Scientist: The target is 2-phospho-L-lactate guanylyltransferase from an Acidobacteriota bacterium.

Target sequence: MRYILLPIKDLTRAKQRLADRFTQAERTELAWAMLEHTFAAVAAVKNIDGVAVVTLYQPAIALAERYGFAAILEREQVSESHSVDFGSRELTARGVKAVLRLPLDLPLLQTADIETILSHDMQPAPSCVIVPSREGTGTNAILRRPPALFPSHFGQNSLPKHLAEAEIAKAQCTVIELPRIALDIDDANDVSVLLATEDDSPVRQWLLAHSIHERLTDSGA

Starting minibinder: VRRRGRYTEEDDEELNKDFSKLFKALRKGQVDEFFKELSKIEFNEYELAIFKIMLRMFIKKQAR

Folding the sequences together gives this model.
């Protein structure tokens, strides 16, 4: 049994690195648009037994119910690593044998990318599949068999940290590069990269419809 | 050795600062500075594994 795990933070404080150009309301709306995009892409995956959100954010729980996703409730959110490790242990207790963690800020994510990750799933355990960030030092997707194979280290230098954990756990580890997953949205440069892409992403269209690109220039019109 | 228990946010921040100093010296070709900073660090098994991986990544990047 394989699950996708979506750790979801309280979006009322989303995207703080965009605060110099966008109001909190705008940043929350952008984060929600990316969450909806992610849910739609994940819901269309065929080679998975379920999807779980790990969160305390009620709007996300309500949306997860509409999609038929499981909800793993947190009492507090300390870090993404804590949330993912908690969700992975909960899914292990439910008989899940592998967990694919995806973040909610991949505006170019497509169902086919997720299927590609799943196609690299390796048995026997222990194994993992990692998709790096665009800059090459982060972890934008990680599939672990078993789900709690090693502690999560999301944040700066997460790729070498996760690779080190896989080595110590003596796990087969595959790193694959997926351009659409490699772009996550954290700061204004990431938004500019997305806008320059000739991709028909719903998130990109949302940005254009809200004239966000005009707010990224030095002229600040 | 800090392999027991969970890494704190402070532990991660200190490790990232150490790596930043080391790889800044390498990018600048400052061999003496690199070894000066390296001598200040006592790696546990996990931290040494990370450092080796980051060195491999650095070498690959230089070969491009």
């Amino acid at each position: 049994m394989r699950y996708i795990l979506l750790p979801i933070k309280d979006l009322t404080r989303a995207k703080q690195r965009l605060a110099d150009r966008f109001t909190q309301a705008e940043r929350t709306e952008l984060a929600w648009a990316m969450l909806e995009h992610t849910f739609a892409a994940v819901a269309a995956v065929k080679n998975i037994d379920g999807v779980a959100v790990v969160t305390l954010y009620q709007p996300a729980i309500a949306l997860a119910e509409r999609y038929g996703f499981a909800a793993i409730l947190e009492r507090e959110q300390v870090s993404e690593s804590h949330s993912v490790d908690f969700g992975s242990r909960e899914l292990t207790a439910r008989g899940v044998k592998a967990v694919l963690r995806l973040p909610l800020d991949l505006p170019l994510l497509q169902t086919a990318d997720i299927e590609t990750i799943l196609s690299h799933d390796m048995q026997p355990a222990p194994s993992c599949v990692i998709v790096p960030s665009r800059e090459g030092t982060g972890t934008n997707a990680i599939l672990r068999r078993p789900p709690a194979l090693f502690p999560s280290h999301f944040g700066q230098n997460s790729l070498p940290k996760h690779l080190a954990e896989a080595e110590i756990a003596k796990a087969q580890c595959t790193v694959i590069e997926l351009p659409r997953i490699a772009l996550d949205i954290d700061d204004a440069n990431d938004v500019s990269v997305l806008l320059a892409t000739e991709d028909d992403s719903p998130v990109r269209q949302w940005l254009l419809a809200h004239s966000i690109h005009e707010r990224l220039t030095d002229s600040g019109a | 050795v800090r392999r027991r228990g969970r890494y704190t946010e402070e532990d991660d921040e200190e490790l990232n600062k150490d790596f930043s100093k080391l790889f800044k010296a390498l990018r600048k070709g400052q061999v003496d500075e690199f070894f000066k900073e390296l001598s200040k660090i006592e790696f546990n098994e996990y931290e040494l594994a990370i450092f080796k991986i980051m060195l491999r990544m650095f070498i690959k990047k230089q070969a491009r």

Colleague: Every structure and every effect on binding here is a computed prediction, not a measurement.

Scientist: Does the first trial, R6H/I53K in the binder, cost us anything in binding?

Colleague: Yes, predicted binding falls sharply. Binder position 6, in a loop, has no lasting contact either way. I53, in helix 3, rests against the target's P160, L163 and A164. Lysine gains a salt bridge to target E167 but loses A164, as does binder Y46. A charge may suit that nonpolar patch poorly, though the two mutations aren't separated.

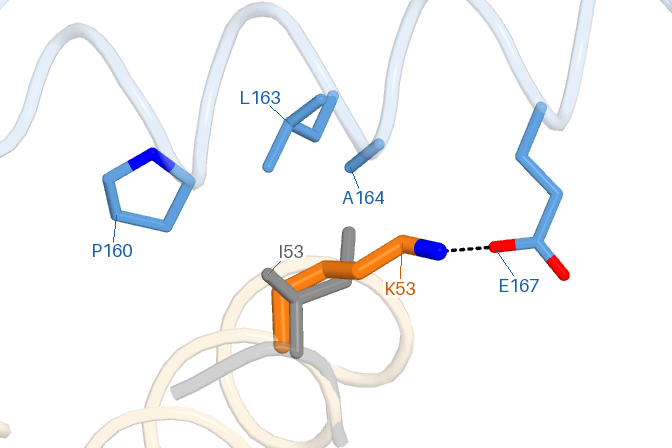
I53K beside target P160, L163, A164 and E167, with the old side chain gray, the new one orange and target residues blue. Dashes in these pictures mark polar contacts in a single prediction; the text counts only contacts that most of the models share.

Scientist: I need a binder at least as good as the parent sequence. Does N16D clear that bar?

Colleague: Yes, and it is predicted to surpass it. In helix 1, aspartate keeps asparagine's packing against target Q156 and its hydrogen bond to N157, while the hydrogen bond to K161 becomes a salt bridge. Binder D12 also gains a hydrogen bond to target H153. A second negative charge beside the lysine probably explains the gain. N16D joins the parent sequence.

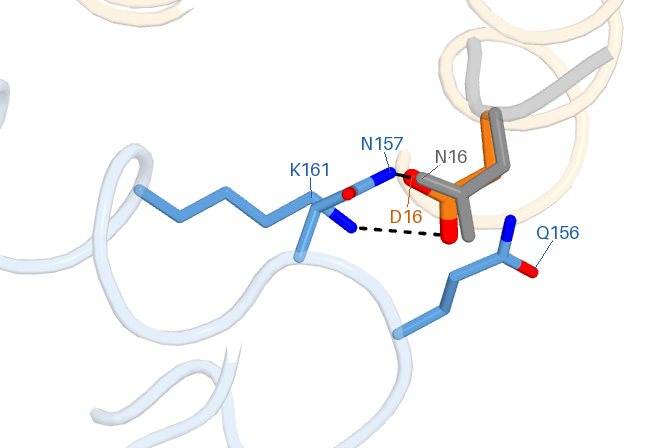
N16D with target Q156, N157 and K161.

Scientist: Would R3Y tighten or loosen the grip on the target?

Colleague: Neither, by the prediction. The binder's loop arginine only grazes target E165, and tyrosine finds no regular partner, so little seems to depend on this position. We keep R3.

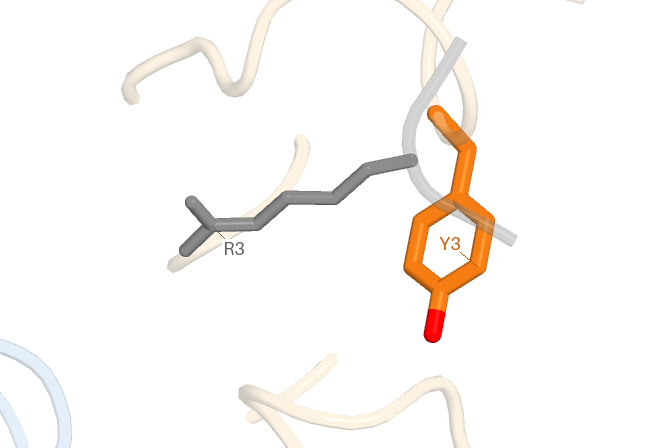
R3Y, with the old binder laid onto the new pose and no target residue near enough to draw.

Scientist: Is I50K/M57E predicted to bind more strongly?

Colleague: No, it appears to bind far more weakly. Binder I50 sits against target P160, K161 and A164, and binder M57 against T137 and P160. The variant can't be placed reliably, so its contacts are unknown. Charging two nonpolar helix 3 residues plausibly spoils that face, but either could be responsible.

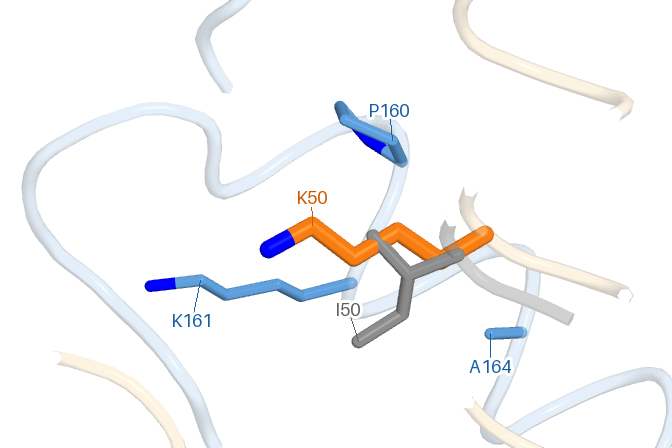
I50K with target P160, K161 and A164.

Scientist: Claim: R3N/E9D and the parent sequence bind about equally. True or false?

Colleague: True, as modelled. Asparagine gives up only the glancing contact with target E165, and the shorter acid at binder position 9 still hydrogen-bonds to target S79. Neither mutation is kept.

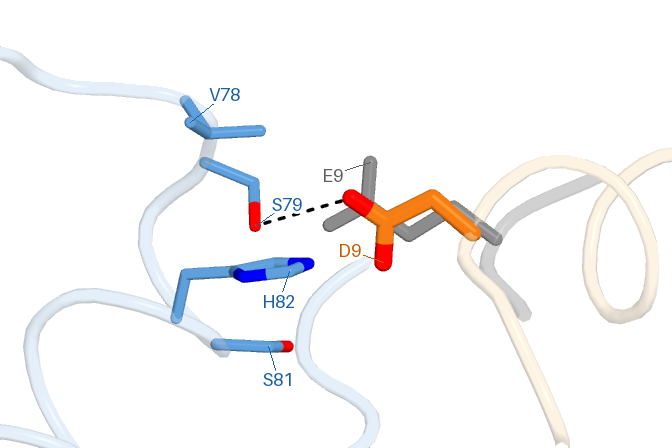
E9D with target V78, S79, S81 and H82.

Scientist: Does E9A/I53M cost us any binding?

Colleague: Yes, a large loss is predicted. Alanine can't make the side-chain hydrogen bond to target S79. Methionine keeps isoleucine's partners and reaches target E167, but binder Y46 comes off target A164 and binder I50 off P160. Either the missing bond or the disturbed packing could matter.

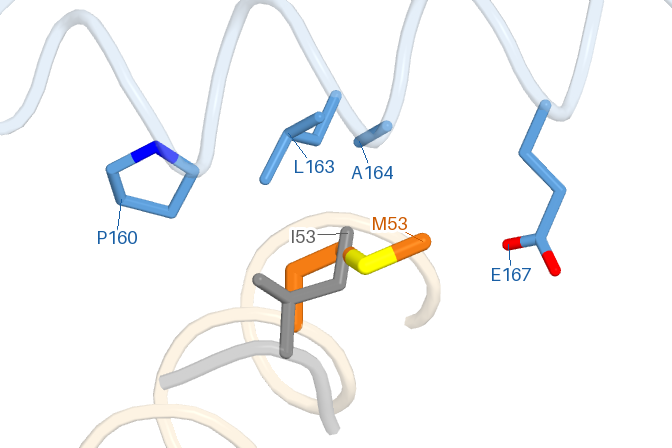
I53M with target P160, L163, A164 and E167.

Scientist: Does I50D at least match the parent sequence?

Colleague: No, its predicted binding falls far short. The binder adopts a different pose, where aspartate hydrogen-bonds to target H153 and forms a salt bridge with K161. These apparently can't replace isoleucine's packing against P160, K161 and A164. An acid near that lysine isn't automatically useful.

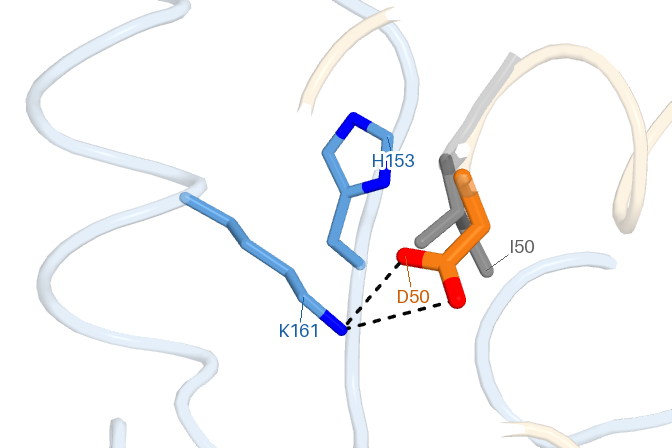
I50D with target H153 and K161, the old binder laid onto the new pose.

Scientist: Would D16K/M57L tighten or loosen the grip?

Colleague: Loosen it greatly, the model says. Binder K16 hydrogen-bonds to target Q156 but loses N157 and the salt bridge to K161, which it may now repel. Binder E9 and D12 lose hydrogen bonds too. Leucine at 57 leaves target T137 and P160 and merely brushes G136 and L159. Both helices suffer, so the blame can't be assigned.

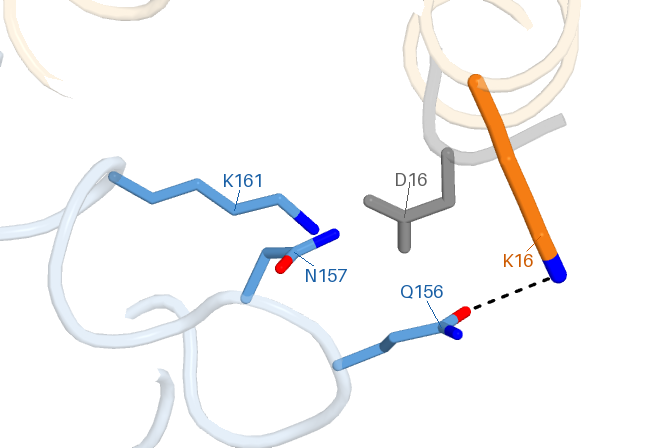
D16K with target Q156, N157 and K161.

Scientist: Is D16N/M57Y expected to bind more strongly?

Colleague: No, far more weakly in the prediction. Restoring asparagine turns the salt bridge with target K161 back into a hydrogen bond, while tyrosine trades target T137 and P160 for L163. Undoing N16D should cost something, but the size of the drop suggests M57Y adds to it.

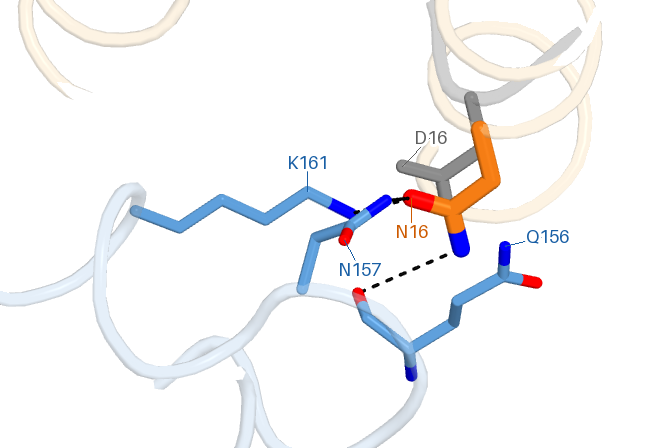
D16N with target Q156, N157 and K161.

Scientist: Claim: I53L and the parent sequence bind about equally. True or false?

Colleague: False; the variant is predicted to bind worse. Leucine still meets target P160, L163 and A164, but binder I50 loses A164. The two side chains are equally large and differ in branching, so the exact fit seems to matter.

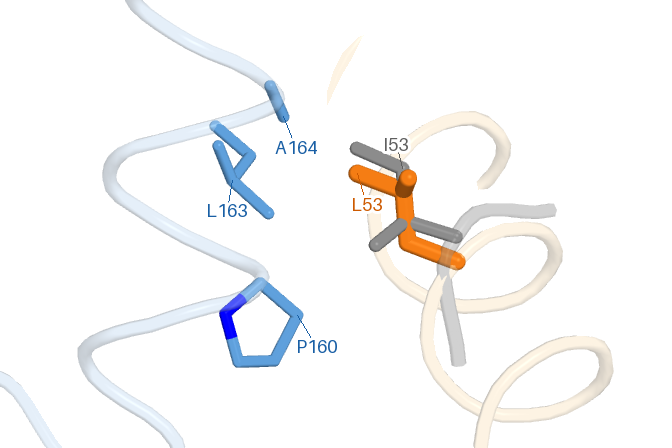
I53L with target P160, L163 and A164.

Scientist: Is there a cost to D12E/Y46D?

Colleague: Yes, computed binding weakens. Binder Y46 lies against target H153, A164, E165 and I168, whereas aspartate retains only I168. Glutamate at binder position 12 keeps the salt bridge to target K161, but both positions lose their hydrogen bonds to H153. Losing the ring's broad coverage is a plausible cause, though it isn't isolated.

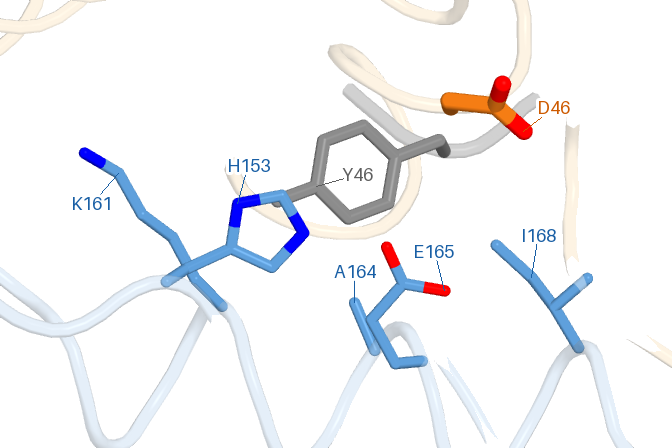
Y46D with target H153, K161, A164, E165 and I168.

Scientist: With the parent sequence as the bar, does M54I clear it?

Colleague: No, it is predicted to fall short. M54, in binder helix 3, touches target N157 and P160, while isoleucine reaches only P160. Methionine's longer, flexible chain probably spans that gap better.

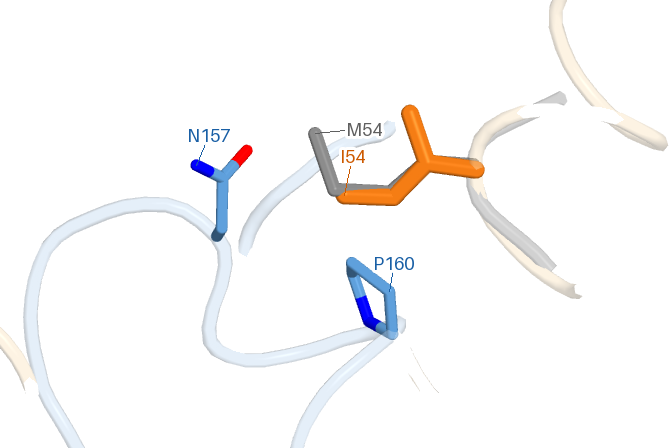
M54I with target N157 and P160.

Scientist: Would I53V make the grip tighter or looser?

Colleague: Looser, as modelled. Valine keeps target P160, L163 and A164, but binder Y46 loses A164, and a new salt bridge from binder R56 to target E167 doesn't compensate. Valine branches like isoleucine, so branching alone seems insufficient to reproduce the fit.

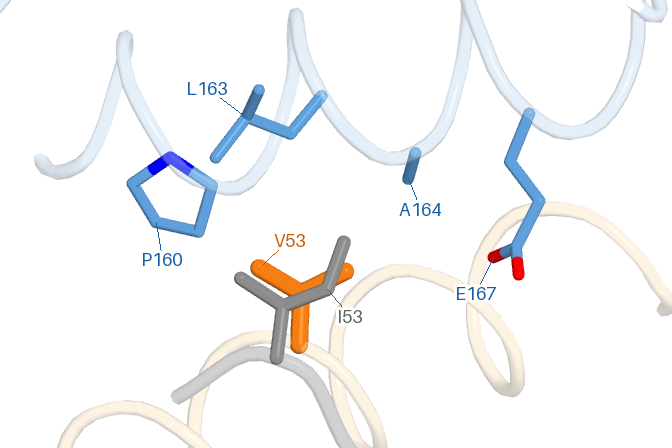
I53V with target P160, L163, A164 and E167.

Scientist: Is I53M on its own predicted to bind more strongly?

Colleague: No, it appears much weaker, so it could account for the earlier loss without E9A. Methionine retains target P160, L163 and A164 and adds E167, which also forms a salt bridge with binder K52. These contacts don't explain the drop.

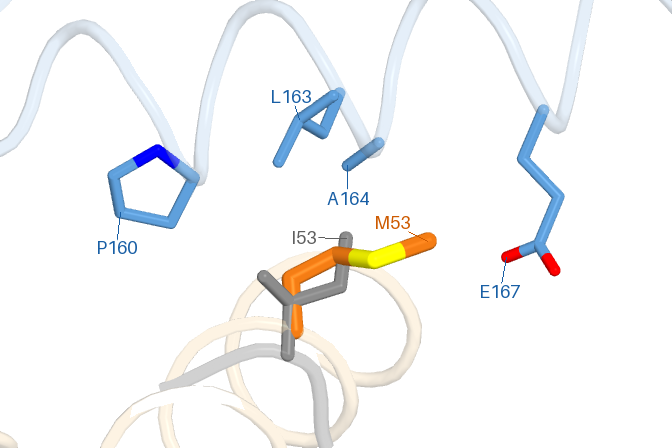
I53M with target P160, L163, A164 and E167.

Scientist: Claim: Y46F/I50V and the parent sequence bind about equally. True or false?

Colleague: False; the variant is predicted to bind better. Lacking the hydroxyl, phenylalanine gives up the hydrogen bond to target H153, yet lies against H153, A164, E165, I168 and now K161. Valine keeps isoleucine's partners, target P160, K161 and A164. Slightly smaller nonpolar side chains may seat helix 3 more snugly, though neither mutation can be credited alone. Both join the parent sequence.

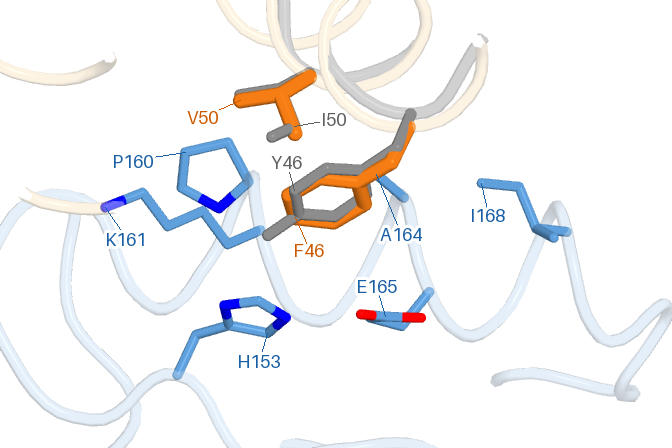
Y46F/I50V with target H153, P160, K161, A164, E165 and I168.

Scientist: Does D12E/I53W cost us anything?

Colleague: No cost; predicted binding holds. Glutamate preserves the hydrogen bond to target H153 and the salt bridge to K161. Tryptophan covers target P160, L163 and A164 and hydrogen-bonds to E167, while binder Y7 loses H153. Position 53 can apparently take a large ring, at least in this combination. The parent sequence stays.

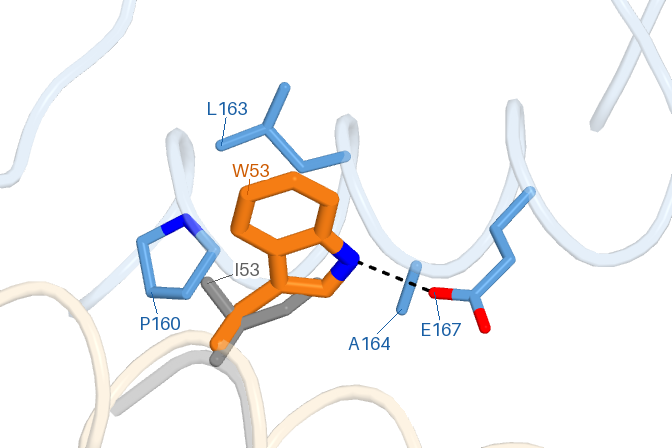
I53W with target P160, L163, A164 and E167.

Scientist: Is E9D/A49S at least as good as the parent sequence?

Colleague: Yes, it matches it in the prediction. Aspartate keeps the hydrogen bond to target S79. Serine, in helix 3, exchanges alanine's contact with target A164 for a hydrogen bond to E167, and binder E45 leaves target I168. The changes may offset one another, and neither mutation is carried forward.

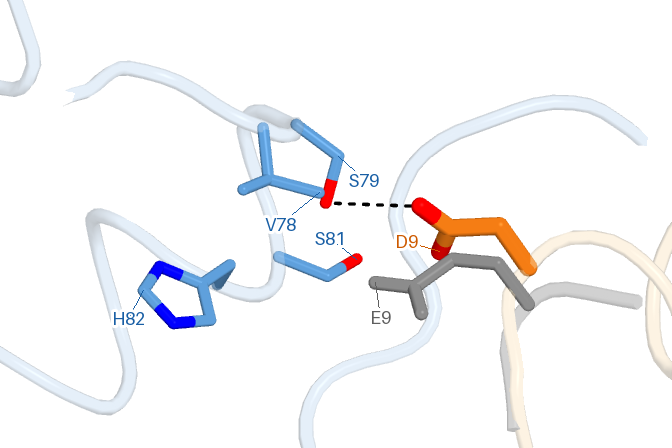
E9D with target V78, S79, S81 and H82.

Scientist: Which design is best overall?

Colleague: N16D/Y46F/I50V, which has a confidently modelled interface and is predicted to bind far better than the start.

Final sequence: VRRRGRYTEEDDEELDKDFSKLFKALRKGQVDEFFKELSKIEFNEFELAVFKIMLRMFIKKQAR

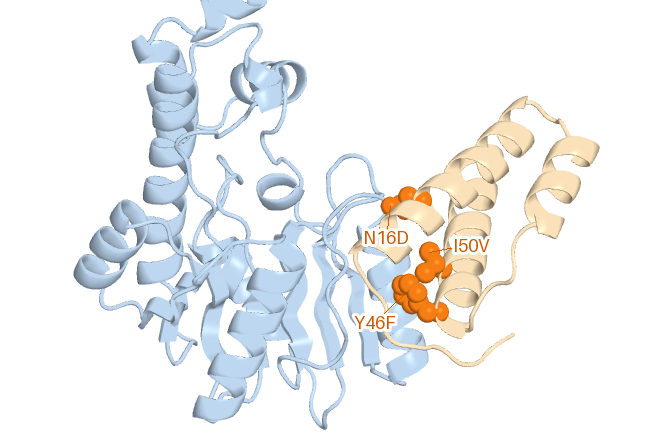
The final complex, with the target pale blue, the binder pale orange and the N16D/Y46F/I50V side chains as orange spheres.

Scientist: So what does this target want from a binder?

Colleague: The predictions favor a nonpolar face against the target helix from P160 to I168, with acids alongside. From binder helix 1, acids at 12 and 16 pair with target K161, and either acid at 9 reaches target S79.

On binder helix 3, they favor an aromatic ring at 46 and a compact nonpolar residue at 50, best as phenylalanine and valine together, with methionines at 54 and 57 against target P160. Alanine or serine fits at 49. Binder position 53 is selective: isoleucine beats leucine, valine and especially methionine, while tryptophan holds level alongside D12E.

The predictions argue against aspartate at 50 and isoleucine at 54. With less certainty, because the mutations come in pairs, they also discourage charges at 46, 53 and 57, lysine at 16 or 50, and leucine or tyrosine at 57. A salt bridge to target E167 seems a poor reason to disturb the packing, since every variant that gains one is predicted to bind worse.